A minibinder against a phage MazG domain protein

The starting design was a 75-residue minibinder that laid a strand, a loop and a helix against its target, a MazG nucleotide pyrophosphohydrolase domain containing protein from unclassified Caudoviricetes. Every complex described here was modelled, and every binding outcome is a prediction drawn from those models.

Target sequence: MKQRIMCINDVYMDGDGEIAFTEGRIYKTYLTGHYIVALDDRNHEHWIGTIDDTEWLYQNFRLLTADEITTMEKVYDLSIENEKSLEQIALKMSEEVGEVSQALLSHLKASGSAYKELGANDVIEECVDVMIVAYSLIYKLGGTDADIEKLMREKVNKWEEKVNGL

Starting binder sequence: MIEILEIARFKSGVRARVAVTIGGEKVELFVSIFKPKRKKDEDGEESDEEYDERIEEMLEPAIEAKAERARRARQ

Backbone model:
């Protein structure tokens, strides 16, 4: 079971007063055997319940509603649940890049017509398809949103340096 | 002043209902900890009474931390 939950009552470690889960924060859960597991605020794994006994779990957490789940969290969840292999995802990405090229060529052939905005929107849509597949591959490889943010910053900084160094 | 009103034991954890005075107002809080394992040695397992006493001891730091978080939230 792969769910997002909100902590509704702080949960502490036994004996030391250190908080493990903070009220108001959102956590991802997964199953290890019949245990329901989440990473706490310090990224330590905790068994927060079992599939057969969720009483204490729901004293301290609740499921997120559909309105609370962001689009990127949905992309993550669908990517992890996708049964396609890494190879199949990579081939799908190549296919989507081809669709971008095809859409762009069609747009440029229509550049002097009243349909330019429709062609541009088609290209943008295919680009979004490439982005989603790329995110899926990253997530299936164990990449995180933090990894993506860090790498994006590094690569954009390098690009900026190249532009300014010219 | 902190008073433990009730302790409930579950398979995965322990929850205490406590009364804490904050800013002159009596407030009830729920404090949850992960369940400590019973002590076990060559002579057997920790009795229910010994375990309950140790659970109260282990709740104290969590209760203090929760009370402090509640005080800060009211500022």
């Amino acid at each position: 079971m792969k769910q997002r939950i909100m902590c509704i009552n702080d949960v502490y470690m036994d004996g030391d007063g250190e908080i493990a889960f903070t009220e108001g924060r959102i956590y991802k859960t997964y199953l290890t055997g019949h245990y329901i597991v989440a990473l706490d605020d310090r990224n330590h794994e905790h068994w927060i319940g079992t599939i057969d006994d969720t009483e204490w779990l729901y004293q301290n957490f609740r499921l997120l509603t559909a309105d609370e789940i962001t689009t990127m969290e949905k992309v993550y969840d669908l990517s992890i649940e996708n049964e396609k292999s890494l190879e199949q995802i990579a081939l799908k990405m190549s296919e989507e890049v081809g669709e971008v090229s095809q859409a762009l060529l069609s747009h440029l052939k229509a550049s002097g017509s009243a349909y330019k905005e429709l062609g541009a929107n088609d290209v943008i849509e295919e680009c979004v398809d490439v982005m989603i597949v790329a995110y899926s591959l990253i997530y299936k490889l164990g990449g995180t949103d933090a990894d993506i943010e860090k790498l994006m910053r590094e690569k954009v900084n390098k690009w900026e340096e190249k532009v300014n160094g010219l | 002043m902190i008073e433990i009103l009730e302790i409930a034991r579950f398979k995965s954890g322990v929850r205490a209902r406590v009364a804490v005075t904050i800013g002159g107002e009596k407030v009830e809080l729920f404090v949850s900890i992960f369940k400590p394992k019973r002590k076990k040695d060559e002579d057997g397992e920790e009795s229910d009474e010994e375990y309950d006493e140790r659970i109260e001891e282990m709740l104290e730091p969590a209760i203090e931390a929760k009370a402090e978080r509640a005080r800060r939230a009211r500022q």

The binder's third strand ran alongside a target loop, with Ser32 and Phe34 both making backbone hydrogen bonds to target Tyr12. The Phe34 side chain sat among target Val11, Met13, Phe21, His46, Ile48 and Trp56. On one side, binder Phe10, Ser12 and Arg15 met the target helix carrying Trp56 and Gln59. On the other, the binder's helix, from Met58 to Arg69, covered target Tyr12 and the acidic loop around it. Each candidate was built on the current lead, initially this design, and compared with it.

1. With asparagine in place of Ser32, binding would probably be severely compromised. The serine, on the third strand, had hydrogen-bonded to target Asn9 and Asn60 and rested against Val11 and Trp56. The candidate could not be placed reliably on the target, so its contacts were unknown. I would infer that the longer amide did not fit where a small hydroxyl had reached both partners.

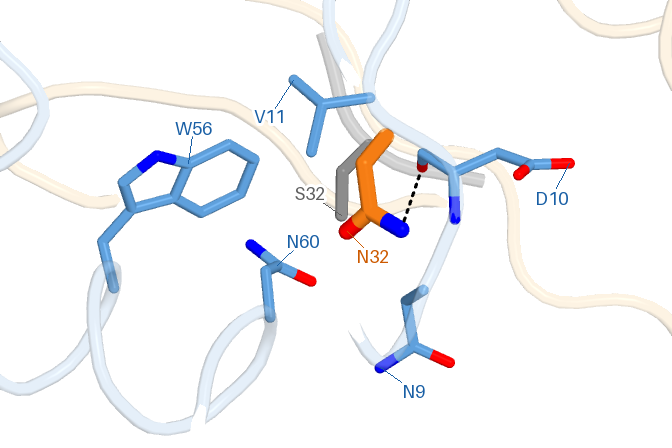
Asparagine in place of binder Ser32 near target Asn9, Asp10, Val11, Trp56 and Asn60, with the old side chain gray, the new one orange and target residues blue. Throughout, dashed lines are the polar contacts of just the one model drawn; the discussion ignores those that don't recur across predictions.

2. Versus the current lead, a candidate with valine in place of Phe30 and leucine in place of Ala62 was predicted to bind far worse. On the strand, valine made fuller contact with target Asn9 than phenylalanine had, while on the helix leucine met target Tyr12 as alanine had. Binder Ser32 traded its hydrogen bond to Asn9 for a backbone bond to target Asp10, and binder Lys11 and Met58 lost packing against target Asp53 and Gly15, respectively. The interface seemed to have shifted, but either swap could have been responsible.

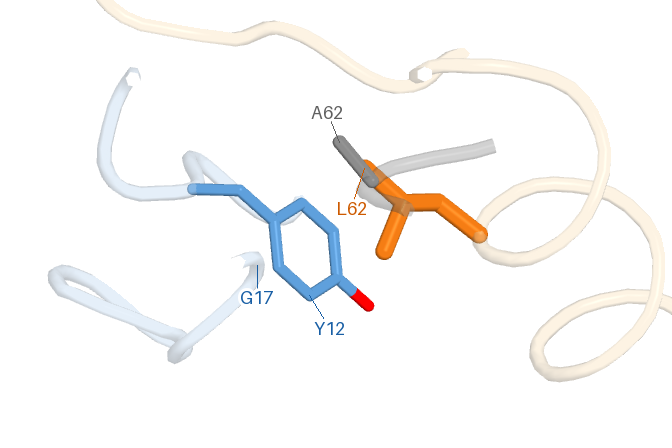
Leucine in place of binder Ala62, beside target Tyr12 and Gly17.

3. The computed affinity conferred by isoleucine in place of Arg15 and tyrosine in place of Met58 exceeded that of the current lead. On the second strand, isoleucine gave up arginine's hydrogen bond to target Gln59 but still touched that residue and also reached Trp56. On the helix, tyrosine lay against target Asp14 and Gly15 as methionine had, without the backbone bond to Gly15. Binder Phe10, Ser32 and Ile33 lost contact with target Gln59, Trp56 and Asp14, respectively. Covering an indole with a branched hydrocarbon was a plausible gain, though the credit could not be divided. Both swaps were carried forward in the new lead.

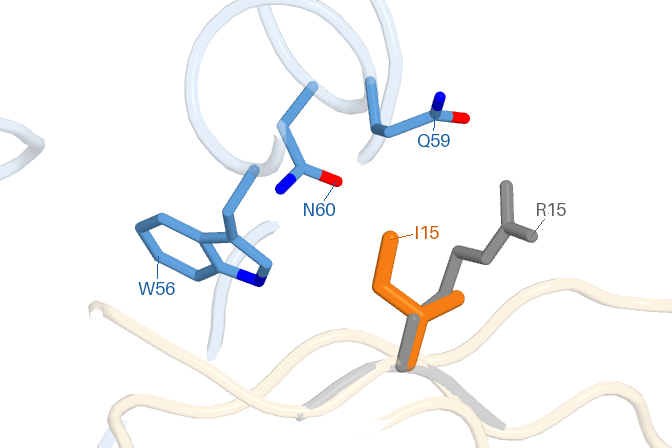
Isoleucine in place of binder Arg15, beside target Trp56, Gln59 and Asn60.

4. Methionine in place of Val14, together with glycine in place of Ala65, appeared to impair modelled binding. Binder position 14, on the second strand, only grazed target Trp56 with either side chain. Glycine largely gave up the contact that alanine's methyl had made with target Tyr12, although binder Ile33 regained target Asp14 and the backbone of binder Lys66 bonded to Tyr12. Glycine also tends to destabilize helices, which made it the likelier cause, but it was not tested alone.

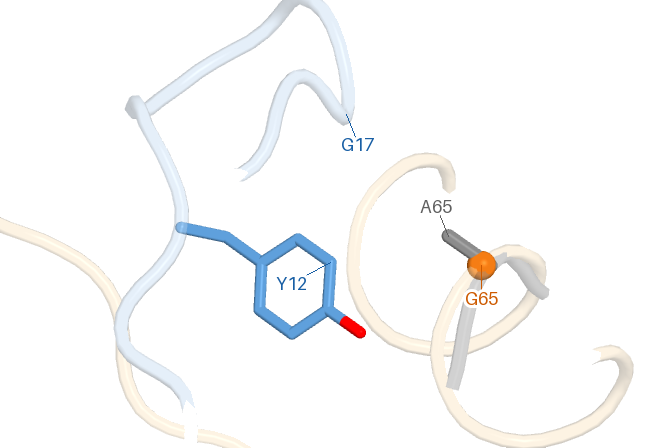
Glycine in place of binder Ala65, beside target Tyr12 and Gly17.

5. Isoleucine in place of Ala65 weakened predicted binding. It kept the contact with target Tyr12 and extended to Gly17, but binder Pro61, one helical turn away, came off target Asp16. The added bulk may have propped the helix away from the target loop.

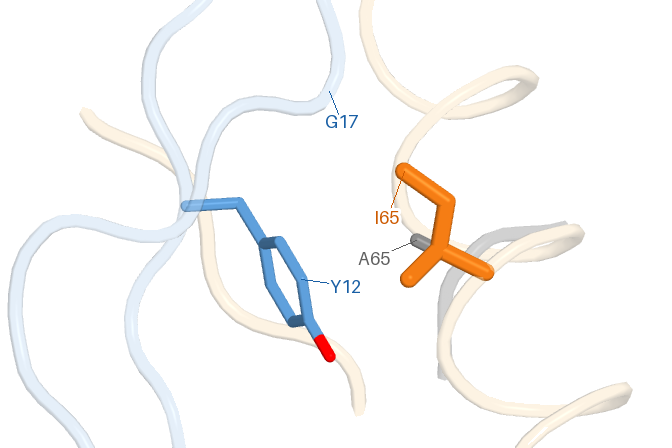
Isoleucine in place of binder Ala65, beside target Tyr12 and Gly17.

6. With methionine in place of Arg69, binding would probably be greatly reduced. The arginine, toward the end of the binder's helix, had formed a salt bridge with target Asp10. Methionine offered a long, flexible chain but no charge, and the model gave no dependable arrangement for the complex. The missing ion pair was the natural explanation.

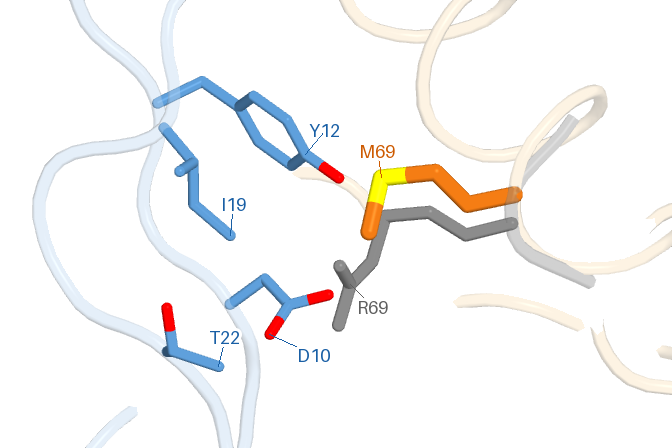
Methionine in place of binder Arg69, overlaid on the earlier design's pose near target Asp10, Tyr12, Ile19 and Thr22.

7. Compared with the current lead, tyrosine in place of Arg69 was expected to bind far worse. Again the binder's position on the target was left uncertain. A phenolic hydroxyl can donate a hydrogen bond to a carboxylate, but it apparently could not stand in for a positive charge opposite target Asp10.

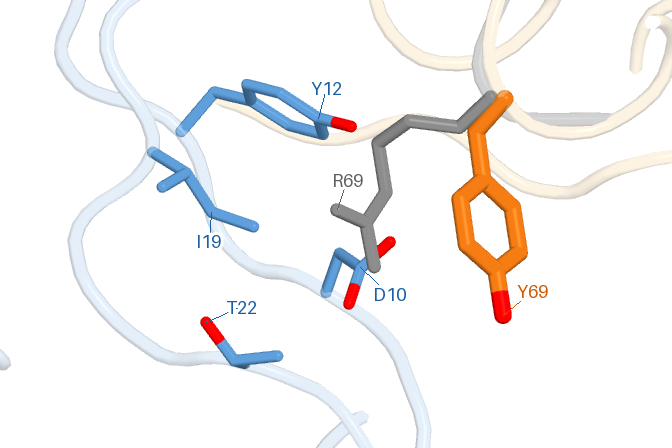
Tyrosine in place of binder Arg69, overlaid on the earlier design's pose near target Asp10, Tyr12, Ile19 and Thr22.

8. The predicted affinity with histidine in place of Tyr58 and valine in place of Arg69 trailed far behind that of the current lead. No trustworthy complex emerged, so I could not tell whether histidine preserved the tyrosine's contacts with target Asp14 and Gly15. Valine could not form the salt bridge to target Asp10. Given the single swaps at position 69, that loss may have been enough, and histidine's own effect remained unknown.

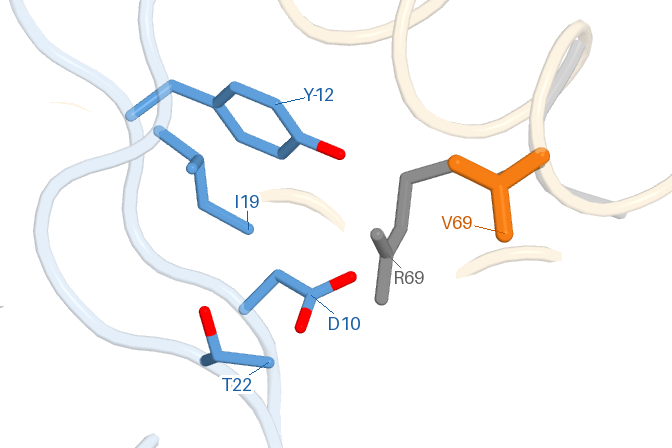
Valine in place of binder Arg69, overlaid on the earlier design's pose near target Asp10, Tyr12, Ile19 and Thr22.

9. Asparagine in place of Pro61 appeared to have little effect on computed binding. Like the proline, it sat on the helix against target Asp16, and it added a hydrogen bond to the backbone of target Gly15. Such a bond may do little more than replace one to water. The swap was not kept.

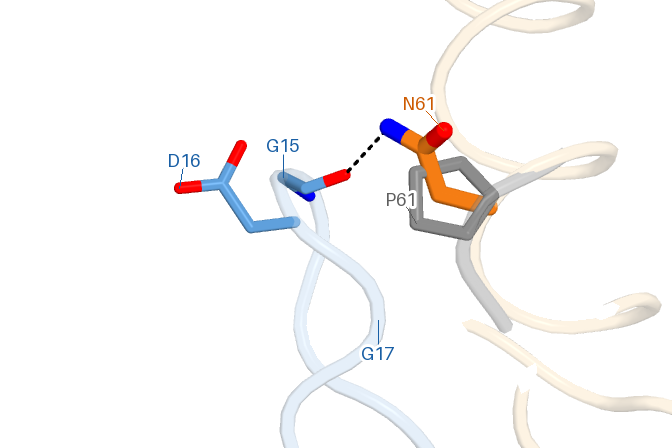
Asparagine in place of binder Pro61, beside target Gly15, Asp16 and Gly17.

10. Glycine in place of Lys35, combined with histidine in place of Pro61, sharply weakened predicted binding. Position 35, in the loop after the third strand, only brushed target Asp14 before and after, and histidine met target Asp16 as proline had. The contacts did not explain the drop. A floppier loop, the loss of a positive charge near an acidic surface and the bulk of the imidazole were all possible causes.

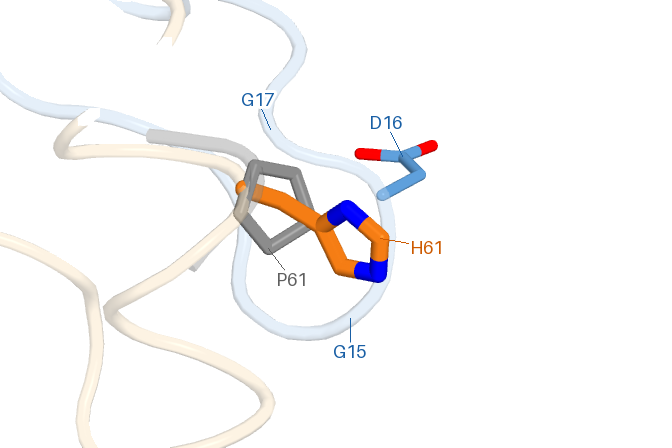
Histidine in place of binder Pro61 near target Gly15, Asp16 and Gly17, with the old binder overlaid on the new pose.

11. With tyrosine in place of Phe10, binding would probably be essentially untouched. Both rings lay against target Glu55 and Trp56 from the same binder loop. The hydroxyl found no new partner and seemed to be simply tolerated, and the current lead kept its phenylalanine.

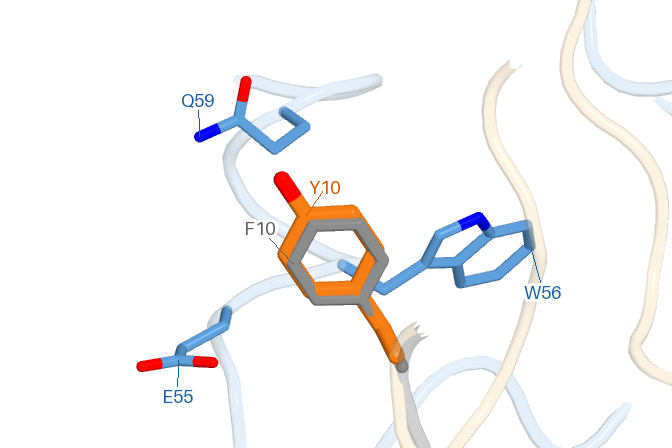
Tyrosine in place of binder Phe10, beside target Glu55, Trp56 and Gln59.

12. Versus the current lead, leucine in place of Ala65 was predicted to bind worse. It still touched target Tyr12, but binder Pro61 lost target Asp16, just as it had with isoleucine. Since leucine suits a helix well, size was the more likely problem. Taken with the glycine candidate, this suggested a gap that a methyl group filled about right.

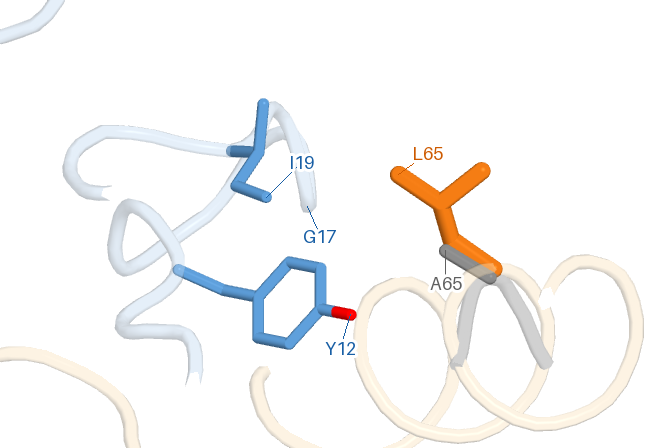
Leucine in place of binder Ala65, beside target Tyr12, Gly17 and Ile19.

13. The modelled affinity conferred by tryptophan in place of Phe34 fell far below that of the current lead. The phenylalanine had occupied the largely hydrophobic pocket formed by target Val11, Met13, Phe21, His46, Ile48 and Trp56, while its backbone paired with Tyr12. With tryptophan, no convincing binding mode was found. The pocket presumably had no room for the larger ring system.

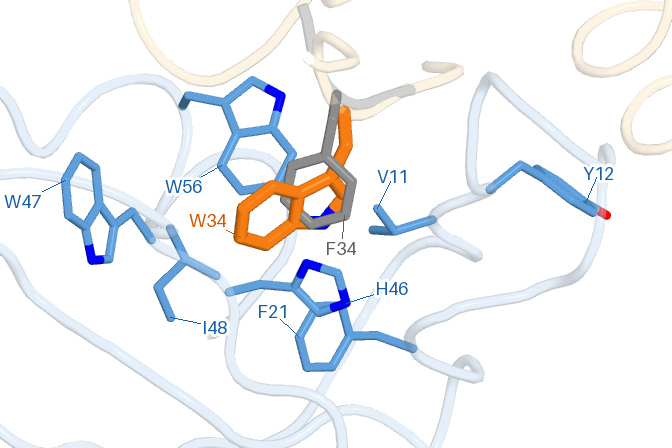
Tryptophan in place of binder Phe34, with target Val11, Tyr12, Phe21, His46, Trp47, Ile48 and Trp56.

14. Tyrosine in place of Phe34, along with leucine in place of Tyr58, appeared to impair predicted binding severely. The new tyrosine stayed in the pocket and reached target Ala20, but lost Ile48 and the backbone bond to Tyr12. Leucine kept the contacts with target Asp14 and Gly15 and restored the backbone bond to Gly15, while binder Ile33 and Pro61 picked up Asp14 and Gly15, respectively. I suspected that the extra hydroxyl displaced the ring and its strand, although leucine's share could not be separated.

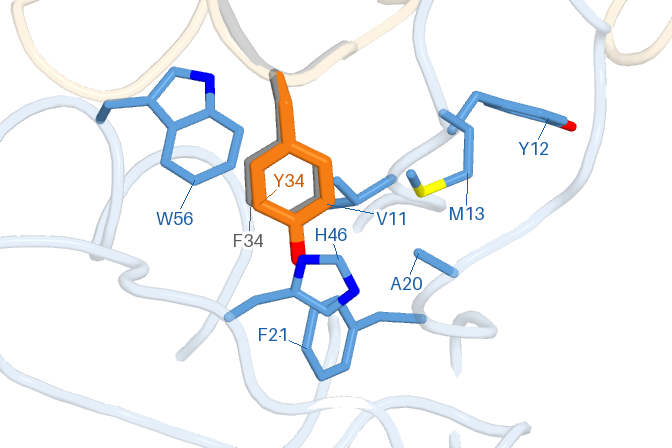
Tyrosine in place of binder Phe34, with target Val11, Tyr12, Met13, Ala20, Phe21, His46 and Trp56.

15. Arginine in place of Lys66 greatly weakened computed binding. From the helix, lysine had hydrogen-bonded to target Asn9 and lain against Tyr12. Arginine instead touched Asp10, formed a salt bridge with Glu23 and bonded to Tyr12 through its backbone. Binder Phe30 and Ser32 also lost their hydrogen bonds to Asn9, with Phe30 now merely resting against it and Ser32 pairing with the Asp10 backbone. The charge was conserved, so the broader guanidinium probably did its harm by disrupting the network around Asn9.

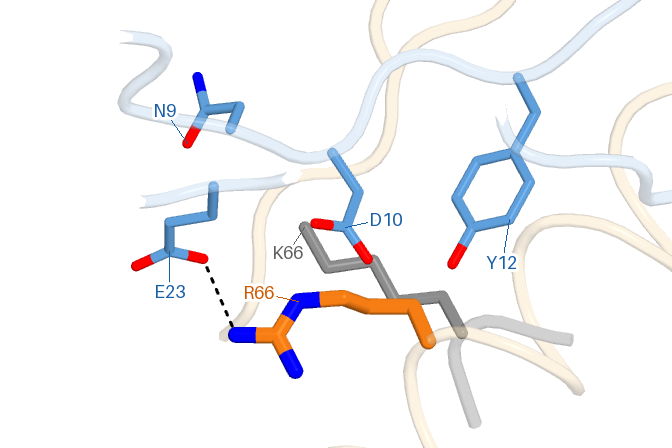
Arginine in place of binder Lys66, beside target Asn9, Asp10, Tyr12 and Glu23.

16. With phenylalanine in place of Ser12, binding would probably be improved. From its loop, the serine had touched only target Trp56. The ring kept that contact and spread over Tyr35, Trp47, Ile48, Gly49 and Thr50 on the target's strands. Binder Lys11 let go of target Asp53, and binder Ile33 regained target Asp14. The gain most likely came from burying a surface that serine had been too small to cover, and this candidate became the lead.

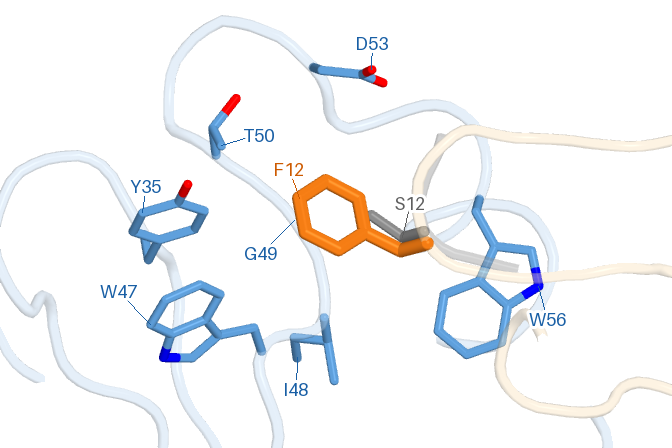
Phenylalanine in place of binder Ser12, with target Tyr35, Trp47, Ile48, Gly49, Thr50, Asp53 and Trp56.

The best design overall carried phenylalanine in place of Ser12, isoleucine in place of Arg15 and tyrosine in place of Met58. It was predicted to bind better than the starting design, and its interface was modelled with confidence.

Final binder sequence: MIEILEIARFKFGVIARVAVTIGGEKVELFVSIFKPKRKKDEDGEESDEEYDERIEEYLEPAIEAKAERARRARQ

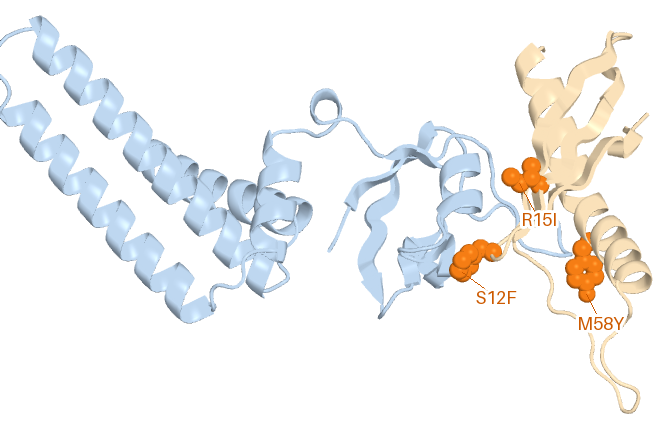
The whole final complex, with the target pale blue, the binder pale orange and the side chains that differ from the start shown as orange spheres.

For this target, the predictions favored a binder strand paired with target Tyr12, with a small serine at position 32 bonding to target Asn9 and Asn60 and a phenylalanine at 34 filling the pocket. Around target Trp56 they favored hydrophobic cover: phenylalanine at binder position 12, phenylalanine or tyrosine at 10, and isoleucine at 15, whose benefit was seen only together with tyrosine at 58. Along the binder's helix they favored alanine at 65 against target Tyr12, lysine at 66 bonding to Asn9, and arginine at 69 paired with Asp10, while 61 accepted proline or asparagine. They argued against enlarging binder residues 32, 34 or 65, removing the charge at 69, or disturbing the hydrogen bonds to target Asn9, even in exchange for a new salt bridge.